The target was a helicase-associated domain-containing protein from Prevotellaceae, possibly a single domain of it.

Target sequence: MTQDERWMTKYNEVVEFIESNHRNPSKHRIEEHDMLNWLKANRKRMNAGELKPERVELFNRLLAMCEQHKHINQWK

Starting binder sequence: SEEARREAEEKFRRNKEELRERARRLGIDPERIERLIRKVEEAMKRQSGEKLLRAVAFAERIMGRNPENILLALLMLLQ

This is the structural model for those sequences.
């Protein structure tokens, strides 16, 4: 599996999680830490200008999805 | 190989029609979908048939996702 395929596979796993559970991954659930850490790492790389350009549009779309679900997380 | 290229192009031709229909149902701007499709088609010209087939097969595994995400994934895989 290429590096880009691996990145996209994790991207889709996170999207599927949020859509299926109607909430963002939580730092309080150990089984969700890998997704949360992946999100944090990519955000840091993007903010530093280090995220590959072809990944930036996809990642921004995922961040918008996460923002949409922030208020739902505080009640679940 | 030429066979891999023909197979990949045929798969993408069918996938294009499904992506267009689903984008319409989701209310996604048709001009954006066509723009993304054109970018994918240009990227496909630059790739070996085997890499192209691999990328299109990946896109088929995620065909249930948002059409924009599928097309953006293809663009990433074909860079």

All structures and changes in binding described here were predicted by computation, and none was measured.

The first mutant, Arg65Lys/Leu72Ser/Ala73Leu/Gln79Asn, had far weaker predicted binding than the starting design, which remained the incumbent. In that design, binder Arg65 paired with target Glu16 and Glu19, while Leu72 lay against target Glu57 and Leu58, Ala73 against Met8, and Gln79 against Glu54. The mutant could not be placed reliably on the target. Shrinking one helix 4 side chain while enlarging its neighbour may have spoiled the fit, but no change was isolated.

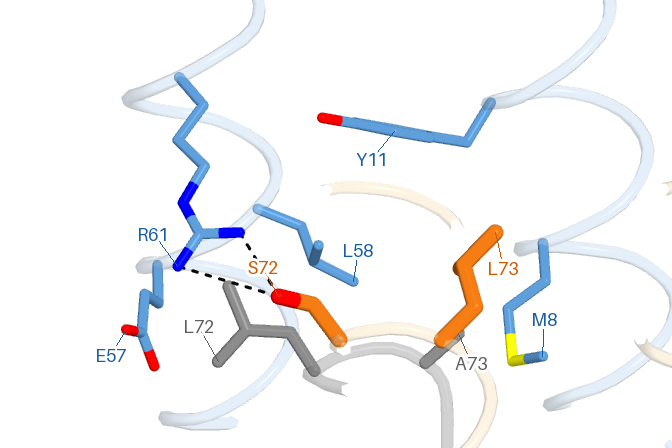
Leu72Ser and Ala73Leu near target Met8, Glu57 and Leu58, with old side chains in gray, new ones in orange and target residues in blue. Each close-up shows one of several predicted models, with close polar atoms joined by dashes; the text follows the consensus of the predictions, so the two can differ.

With Lys39Arg, predicted binding was much stronger, and this mutant became the incumbent. Lys39, on binder helix 2, had made no lasting contact, whereas arginine formed a salt bridge with target Glu57. Both residues are positive, so the gain probably came from arginine's longer reach and its broad guanidinium group, which pairs well with a carboxylate. Binder Arg65 lost its bridge to target Glu19, evidently at an affordable cost.

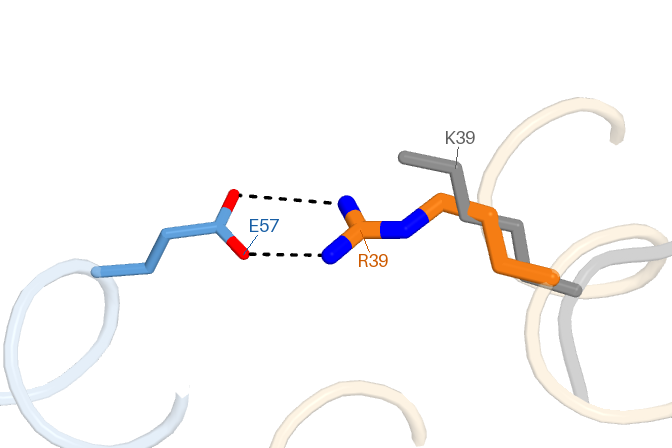
Lys39Arg beside target Glu57.

Ile37Val/Ile62Asn/Ala73Gly/Gln79Asn was predicted to be helpful, and all four changes were carried forward. On binder helix 3, Ile62 had only grazed target Asn12, but asparagine hydrogen-bonded to it. Gly73 loosened the contact with target Met8, Asn79 kept glutamine's hydrogen bond to target Glu54, and position 37 stayed off the interface. Elsewhere, binder Met76 gained a backbone hydrogen bond to target Lys52, and binder Arg32 lost its bridge to target Glu57. The new hydrogen bonds could explain the gain, although no single change could be credited.

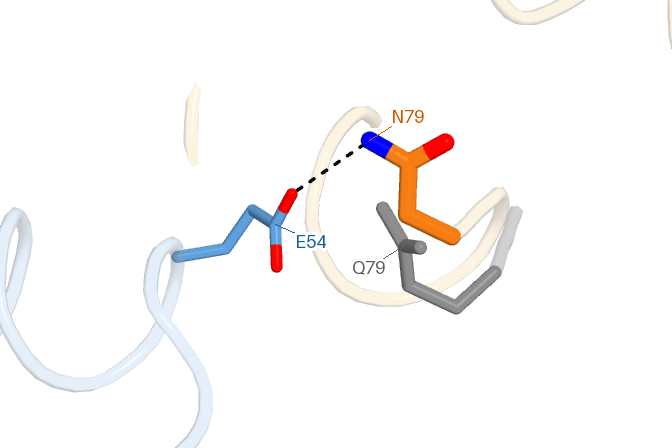
Gln79Asn beside target Glu54.

Arg54Ala weakened predicted binding and was discarded. Arg54, on binder helix 3, had formed a salt bridge with target Glu5, which the short, uncharged alanine could not replace. Binder Phe58 and Leu77 also lost touch with Glu5, suggesting that the bridge helped hold this glutamate against its other partners.

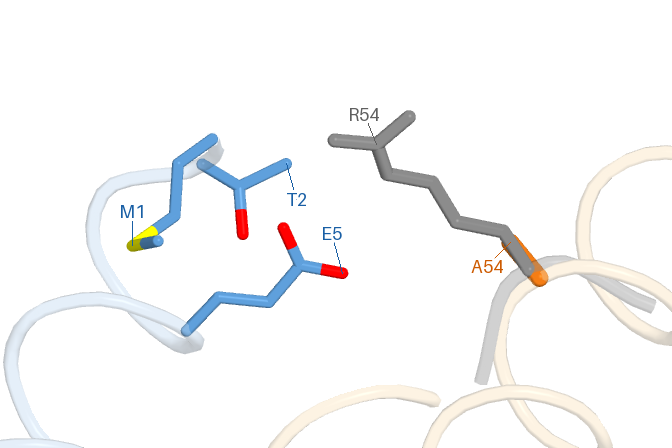
Arg54Ala with target Met1, Thr2 and Glu5.

Predicted binding fell steeply for Phe58Tyr/Arg65His/Leu72Phe/Asn79Asp, which yielded no trustworthy model of the complex. In the incumbent, binder Phe58 covered target Glu5 and Met8, Arg65 bridged to Glu16, Leu72 rested on Glu57 and Leu58, and Asn79 bonded to Glu54. Histidine is mostly neutral, aspartate would bring a negative charge to a glutamate, and both aromatic replacements add bulk. Any of these could have contributed, and none was kept.

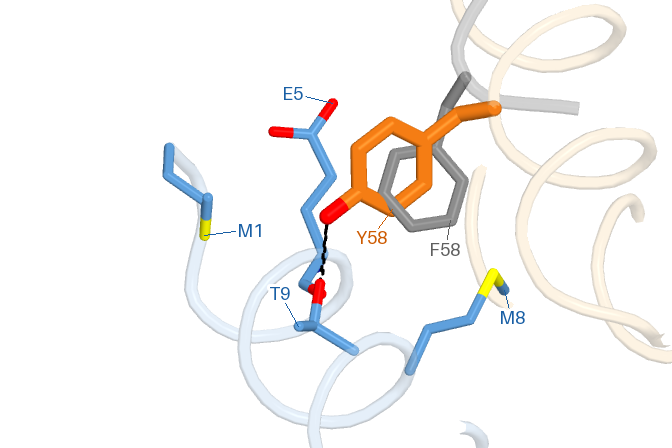
Phe58Tyr among target Glu5, Met8 and Thr9.

On its own, Arg65Glu was predicted to be very harmful. From the loop between binder helices 3 and 4, the arginine had leaned on target Asn12 and paired with Glu16. With the charge reversed, no dependable binding arrangement emerged, probably because an attraction to Glu16 had become a repulsion.

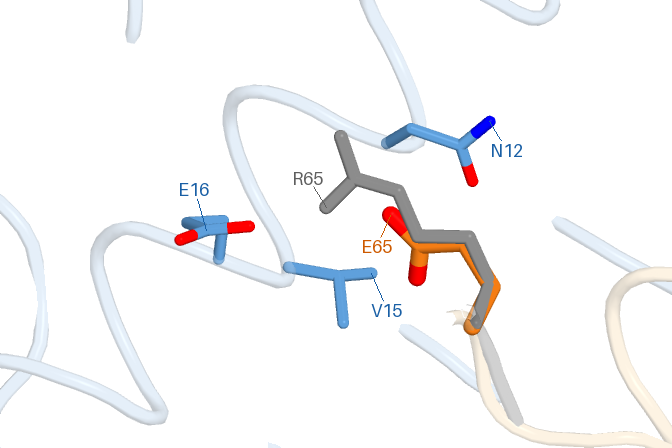
Arg65Glu, overlaid on the incumbent's pose, with target Asn12, Val15 and Glu16.

The incumbent also stood against Asn15Phe/Val37Ile/Gly73Ala/Met76Val, for which predicted binding was weaker. Binder positions 15 and 37 made no sustained contact before or after, and Ala73 regained the contact with target Met8. Met76, on helix 4, had touched target Asp4, Trp7, Met8, Lys52, Glu54 and Arg55, but the shorter valine lost Trp7 and Lys52, including the backbone bond. Binder Asn62 and Arg65 left target Asn12, and binder Asn66 lost its hydrogen bond to target Arg61. Poorer filling at 76 was a plausible cause, though not an isolated one.

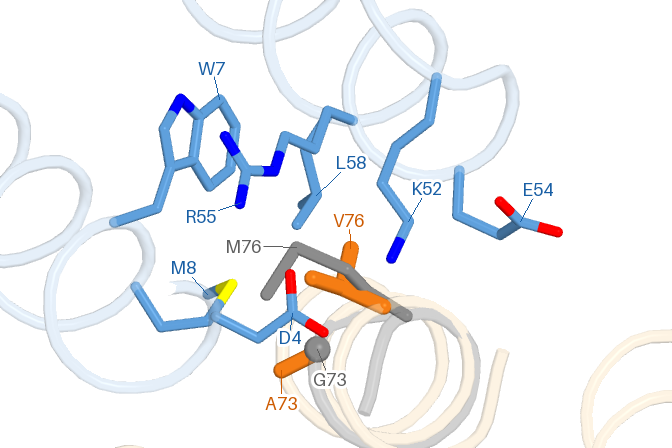
Met76Val and Gly73Ala with target Asp4, Trp7, Met8, Lys52 and Glu54.

Leu75Trp made predicted binding far weaker and was dropped. Both side chains lay against target Glu54 from binder helix 4, so the local contact did not explain the loss. Farther away, binder Met63 and Leu77 came onto target Met8, Asn62 and Arg65 left target Asn12, and the bridge from Arg65 to target Glu16 broke. The bulky indole may have shifted how the whole binder sat.

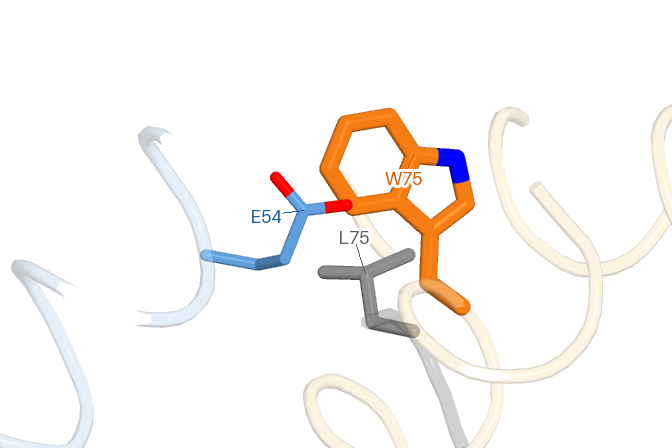
Leu75Trp beside target Glu54.

A large loss of predicted binding followed Arg39Phe/Arg54Met/Phe58Tyr/Asn62Glu, and the complex could not be modelled with confidence. The changes removed the arginines that had bridged to target Glu57 and Glu5, added a hydroxyl to the ring over target Met8, and replaced the partner of target Asn12 with an acid. Losing positive charge against so acidic a surface was probably costly, but the individual effects were unknown.

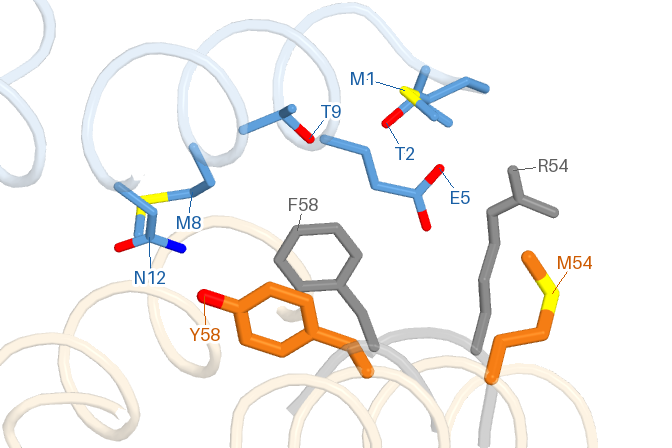
Phe58Tyr and Arg54Met near target Glu5, Met8 and Thr9.

Met76Arg was likewise predicted to be severely harmful, and left the binder without a credible position on the target. Methionine had fitted its flexible, nonpolar chain among target Trp7, Met8 and Arg55. Arginine would carry a charge into that partly hydrophobic site, close to another arginine. Positive charge thus seemed useful only where it suited the immediate surroundings.

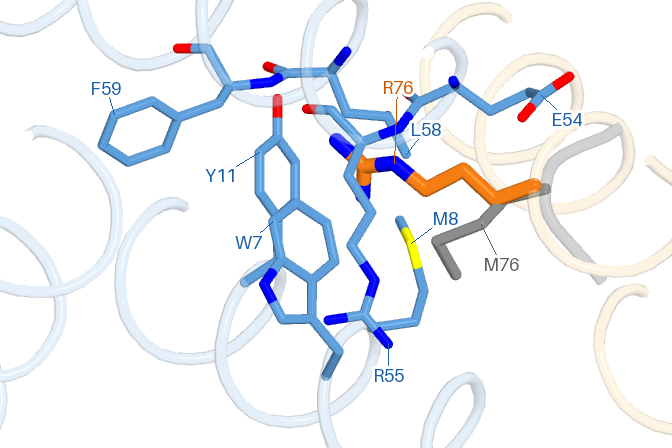
Met76Arg, superimposed on the incumbent's pose, among target Trp7, Met8, Arg55 and Leu58.

Predicted binding was much weaker with Phe58Ala. Alanine still touched target Glu5 but no longer reached Met8. Binder Asn62 and Met63 moved onto Met8 instead, with Asn62 bonding to target Thr9 rather than Asn12. Binder Arg54 lost its bridge to Glu5, and Arg65 its contact with Asn12. The ring appeared both to cover Met8 and to keep helix 3 aligned with its polar partners.

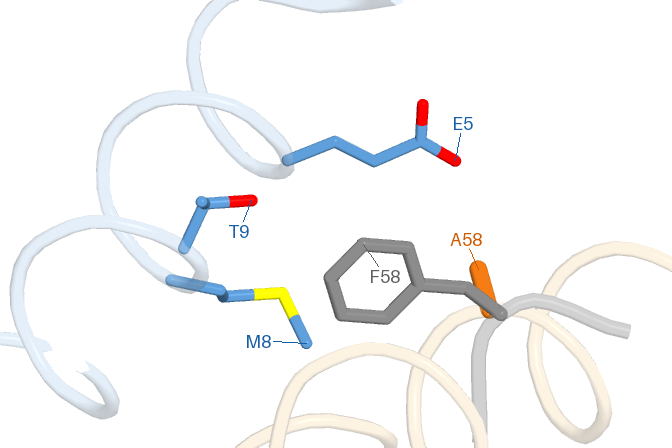
Phe58Ala with target Glu5, Met8 and Thr9.

Arg39Glu/Leu72Met/Leu75Gln/Met76Ile sharply reduced predicted binding, and no reliable complex was obtained. Glutamate would face target Glu57 where arginine had formed a bridge. The other changes reshaped the nonpolar face of binder helix 4, which had met target Trp7, Met8, Glu54 and Leu58. Repulsion and poorer packing were both possible causes.

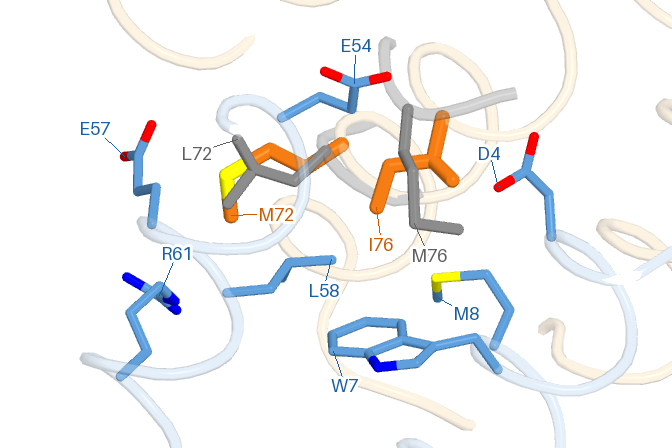
Met76Ile and Leu72Met with target Trp7, Met8, Glu57 and Leu58.

Arg65Pro was predicted to be highly harmful. Proline kept neither the bridge to target Glu16 nor the contact with Asn12. Binder Met63 settled against target Met8, Tyr11 and Leu58, while the hydrogen bonds from binder Asn62 to Asn12 and from Met76 to target Lys52 disappeared. Proline may have distorted the loop, but together with the glutamate result this pointed to a need for the arginine itself.

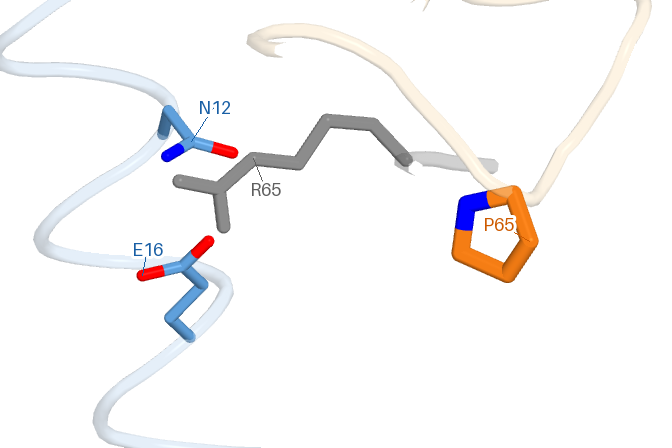
Arg65Pro near target Asn12 and Glu16.

For Met76Ser, predicted binding was weaker, although the drop was smaller than with arginine. Serine retained the backbone bond to target Lys52 and the contact with Glu54, but gave up Asp4, Trp7, Met8 and Arg55. Binder Met63 moved onto Met8, Asn62 now bonded to target Asn12 through backbone, and Arg65 lost both Asn12 and Glu16. Underfilling this site seemed less damaging than placing a large charged group in it.

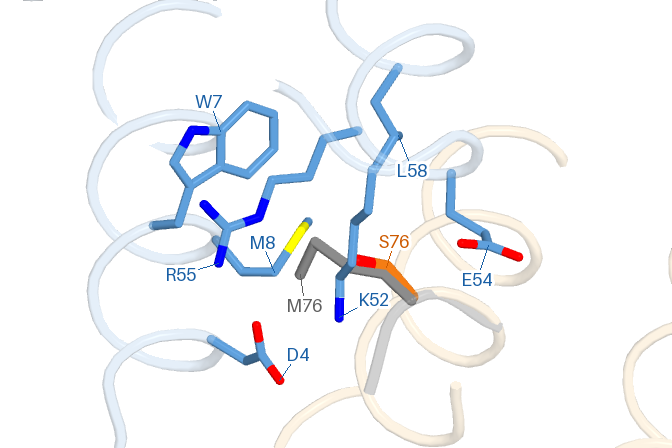
Met76Ser with target Asp4, Trp7, Met8, Lys52 and Glu54.

The incumbent was retained over Asn62Thr/Arg65Leu/Leu77Lys/Asn79Arg, whose predicted binding was far weaker and whose placement was uncertain. The original binder residues had engaged target Asn12, Glu16, Asp4 with Glu5, and Glu54, respectively. Although lysine and arginine were introduced beside acids, they did not rescue the combination. Leucine cannot bridge to Glu16, and this may have been enough, given the other results at 65.

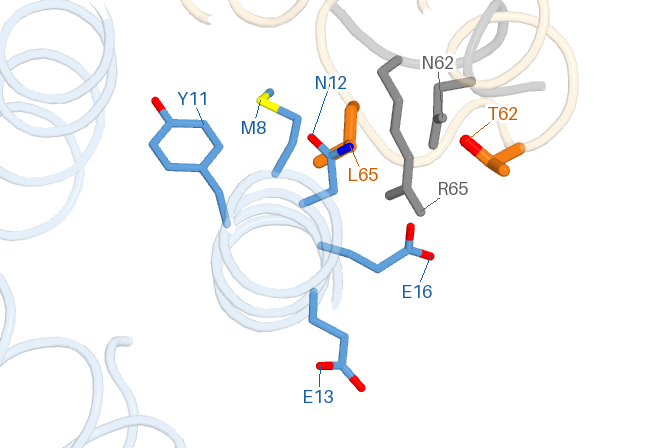
Arg65Leu and Asn62Thr, overlaid on the incumbent's pose, near target Asn12, Glu13 and Glu16.

Arg54Lys, a conservative change, was predicted to be harmful. Lysine preserved the charge but only brushed target Glu5, and the salt bridge was lost. As at binder position 39, the reach and geometry of arginine appeared to matter beyond its charge.

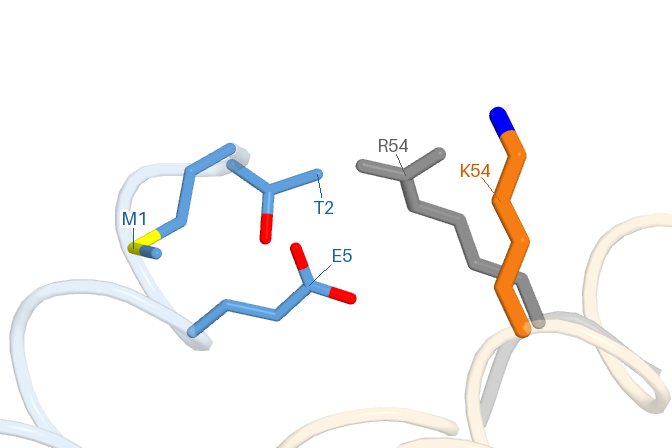
Arg54Lys with target Met1, Thr2 and Glu5.

Arg54Val/Arg61Phe/Leu75Glu/Leu77Gln gave much weaker predicted binding, with no convincing model of the complex. Binder Arg61 had made no regular contact, but Arg54 had bridged to target Glu5, Leu75 had rested on target Glu54, and Leu77 on target Asp4 and Glu5. The mutant forfeited the bridge, set an acid beside an acid and made helix 4 more polar, and these effects could not be separated.

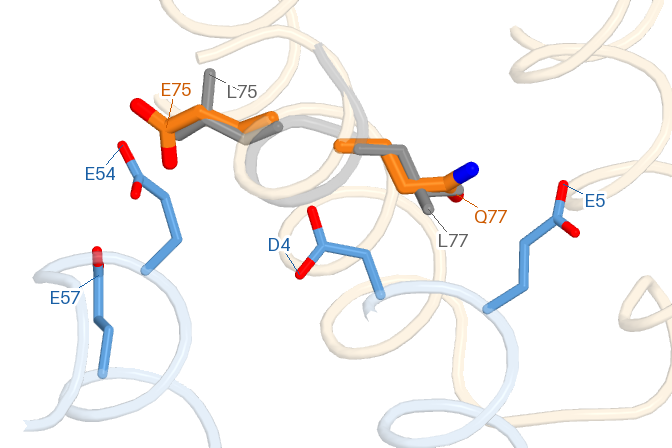
Leu77Gln and Leu75Glu, superimposed on the incumbent's pose, with target Asp4, Glu5, Glu54 and Glu57.

With Asn62Lys, predicted binding dropped greatly. Lysine lay against target Thr9 instead of bonding to Asn12. Binder Met63 moved onto target Met8, Tyr11 and Leu58, while binder Arg65 lost Asn12 and Glu16, and Asn66 its bond to target Arg61. Since the uncharged isoleucine had earlier been tolerated here, the long, charged chain probably did harm beyond removing a hydrogen bond.

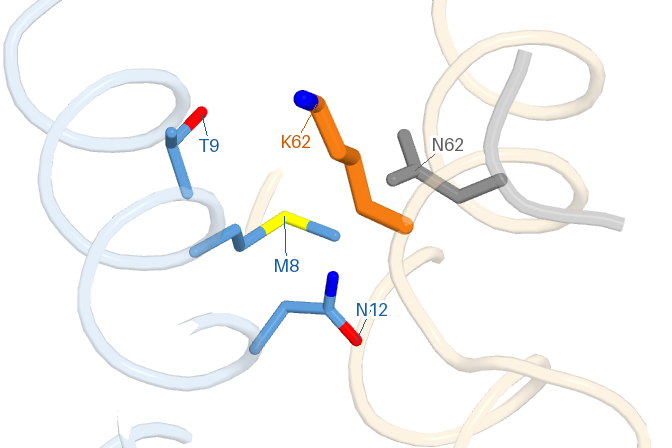
Asn62Lys with target Met8, Thr9 and Asn12.

Phe58His/Glu68Tyr/Leu72Phe/Leu77Lys was predicted to be strongly harmful and could not be positioned with any assurance. Tyrosine removed the charge with which binder Glu68, on helix 4, had bridged to target Arg61. The other changes put a more polar ring over target Met8, a larger side chain against target Leu58, and a charge where leucine had met target Asp4 and Glu5. Their separate contributions remained unresolved.

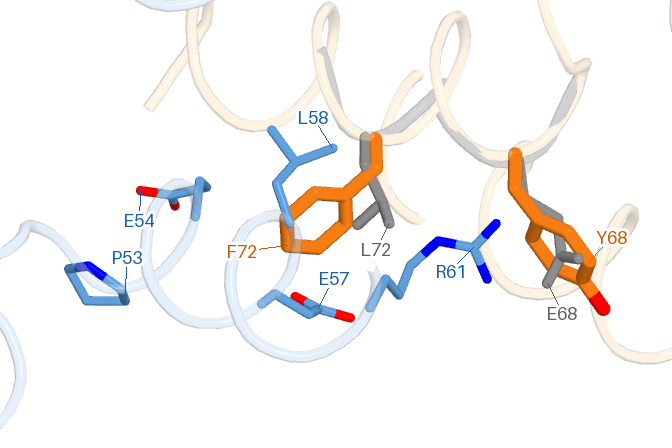
Leu72Phe and Glu68Tyr with target Glu57, Leu58 and Arg61.

The best design overall was therefore the starting binder with Ile37Val/Lys39Arg/Ile62Asn/Ala73Gly/Gln79Asn. Its interface was modelled with confidence, and its predicted binding was far stronger than at the start.

Final binder sequence: SEEARREAEEKFRRNKEELRERARRLGIDPERIERLVRRVEEAMKRQSGEKLLRAVAFAERNMGRNPENILLGLLMLLN

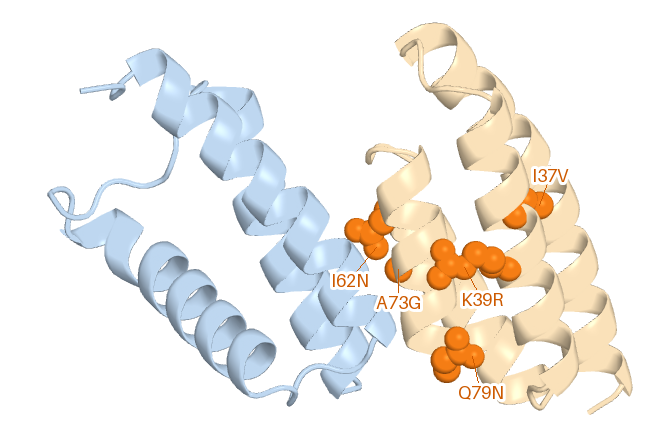
The final complex, with the target in pale blue, the binder in pale orange and side chains that differ from the start as orange spheres.

The predictions favored a nonpolar centre surrounded by well-placed charges. At the centre, they favored methionine at binder position 76, against target Trp7 and Met8, phenylalanine at 58 over Met8, and leucine rather than tryptophan at 75. Leucines at 72 and 77 completed this surface, although they were changed only in combinations. Around it, arginines at 39, 54 and 65 paired with target Glu57, Glu5 and Glu16, and lysine was a poorer choice at both 39 and 54. Asparagines at 62 and 79 bonded to target Asn12 and Glu54, while binder Asn66, Glu68 and Asn69 engaged target Arg61, but the individual value of these bonds was less certain.

The predictions disfavored acids facing the target's glutamates, long positive side chains at 62 or 76, smaller residues at 58 or 76, and proline at 65. New nonpolar contacts were no guarantee of improvement: whenever binder Met63 moved onto target Met8, polar contacts were lost elsewhere and predicted binding was weaker.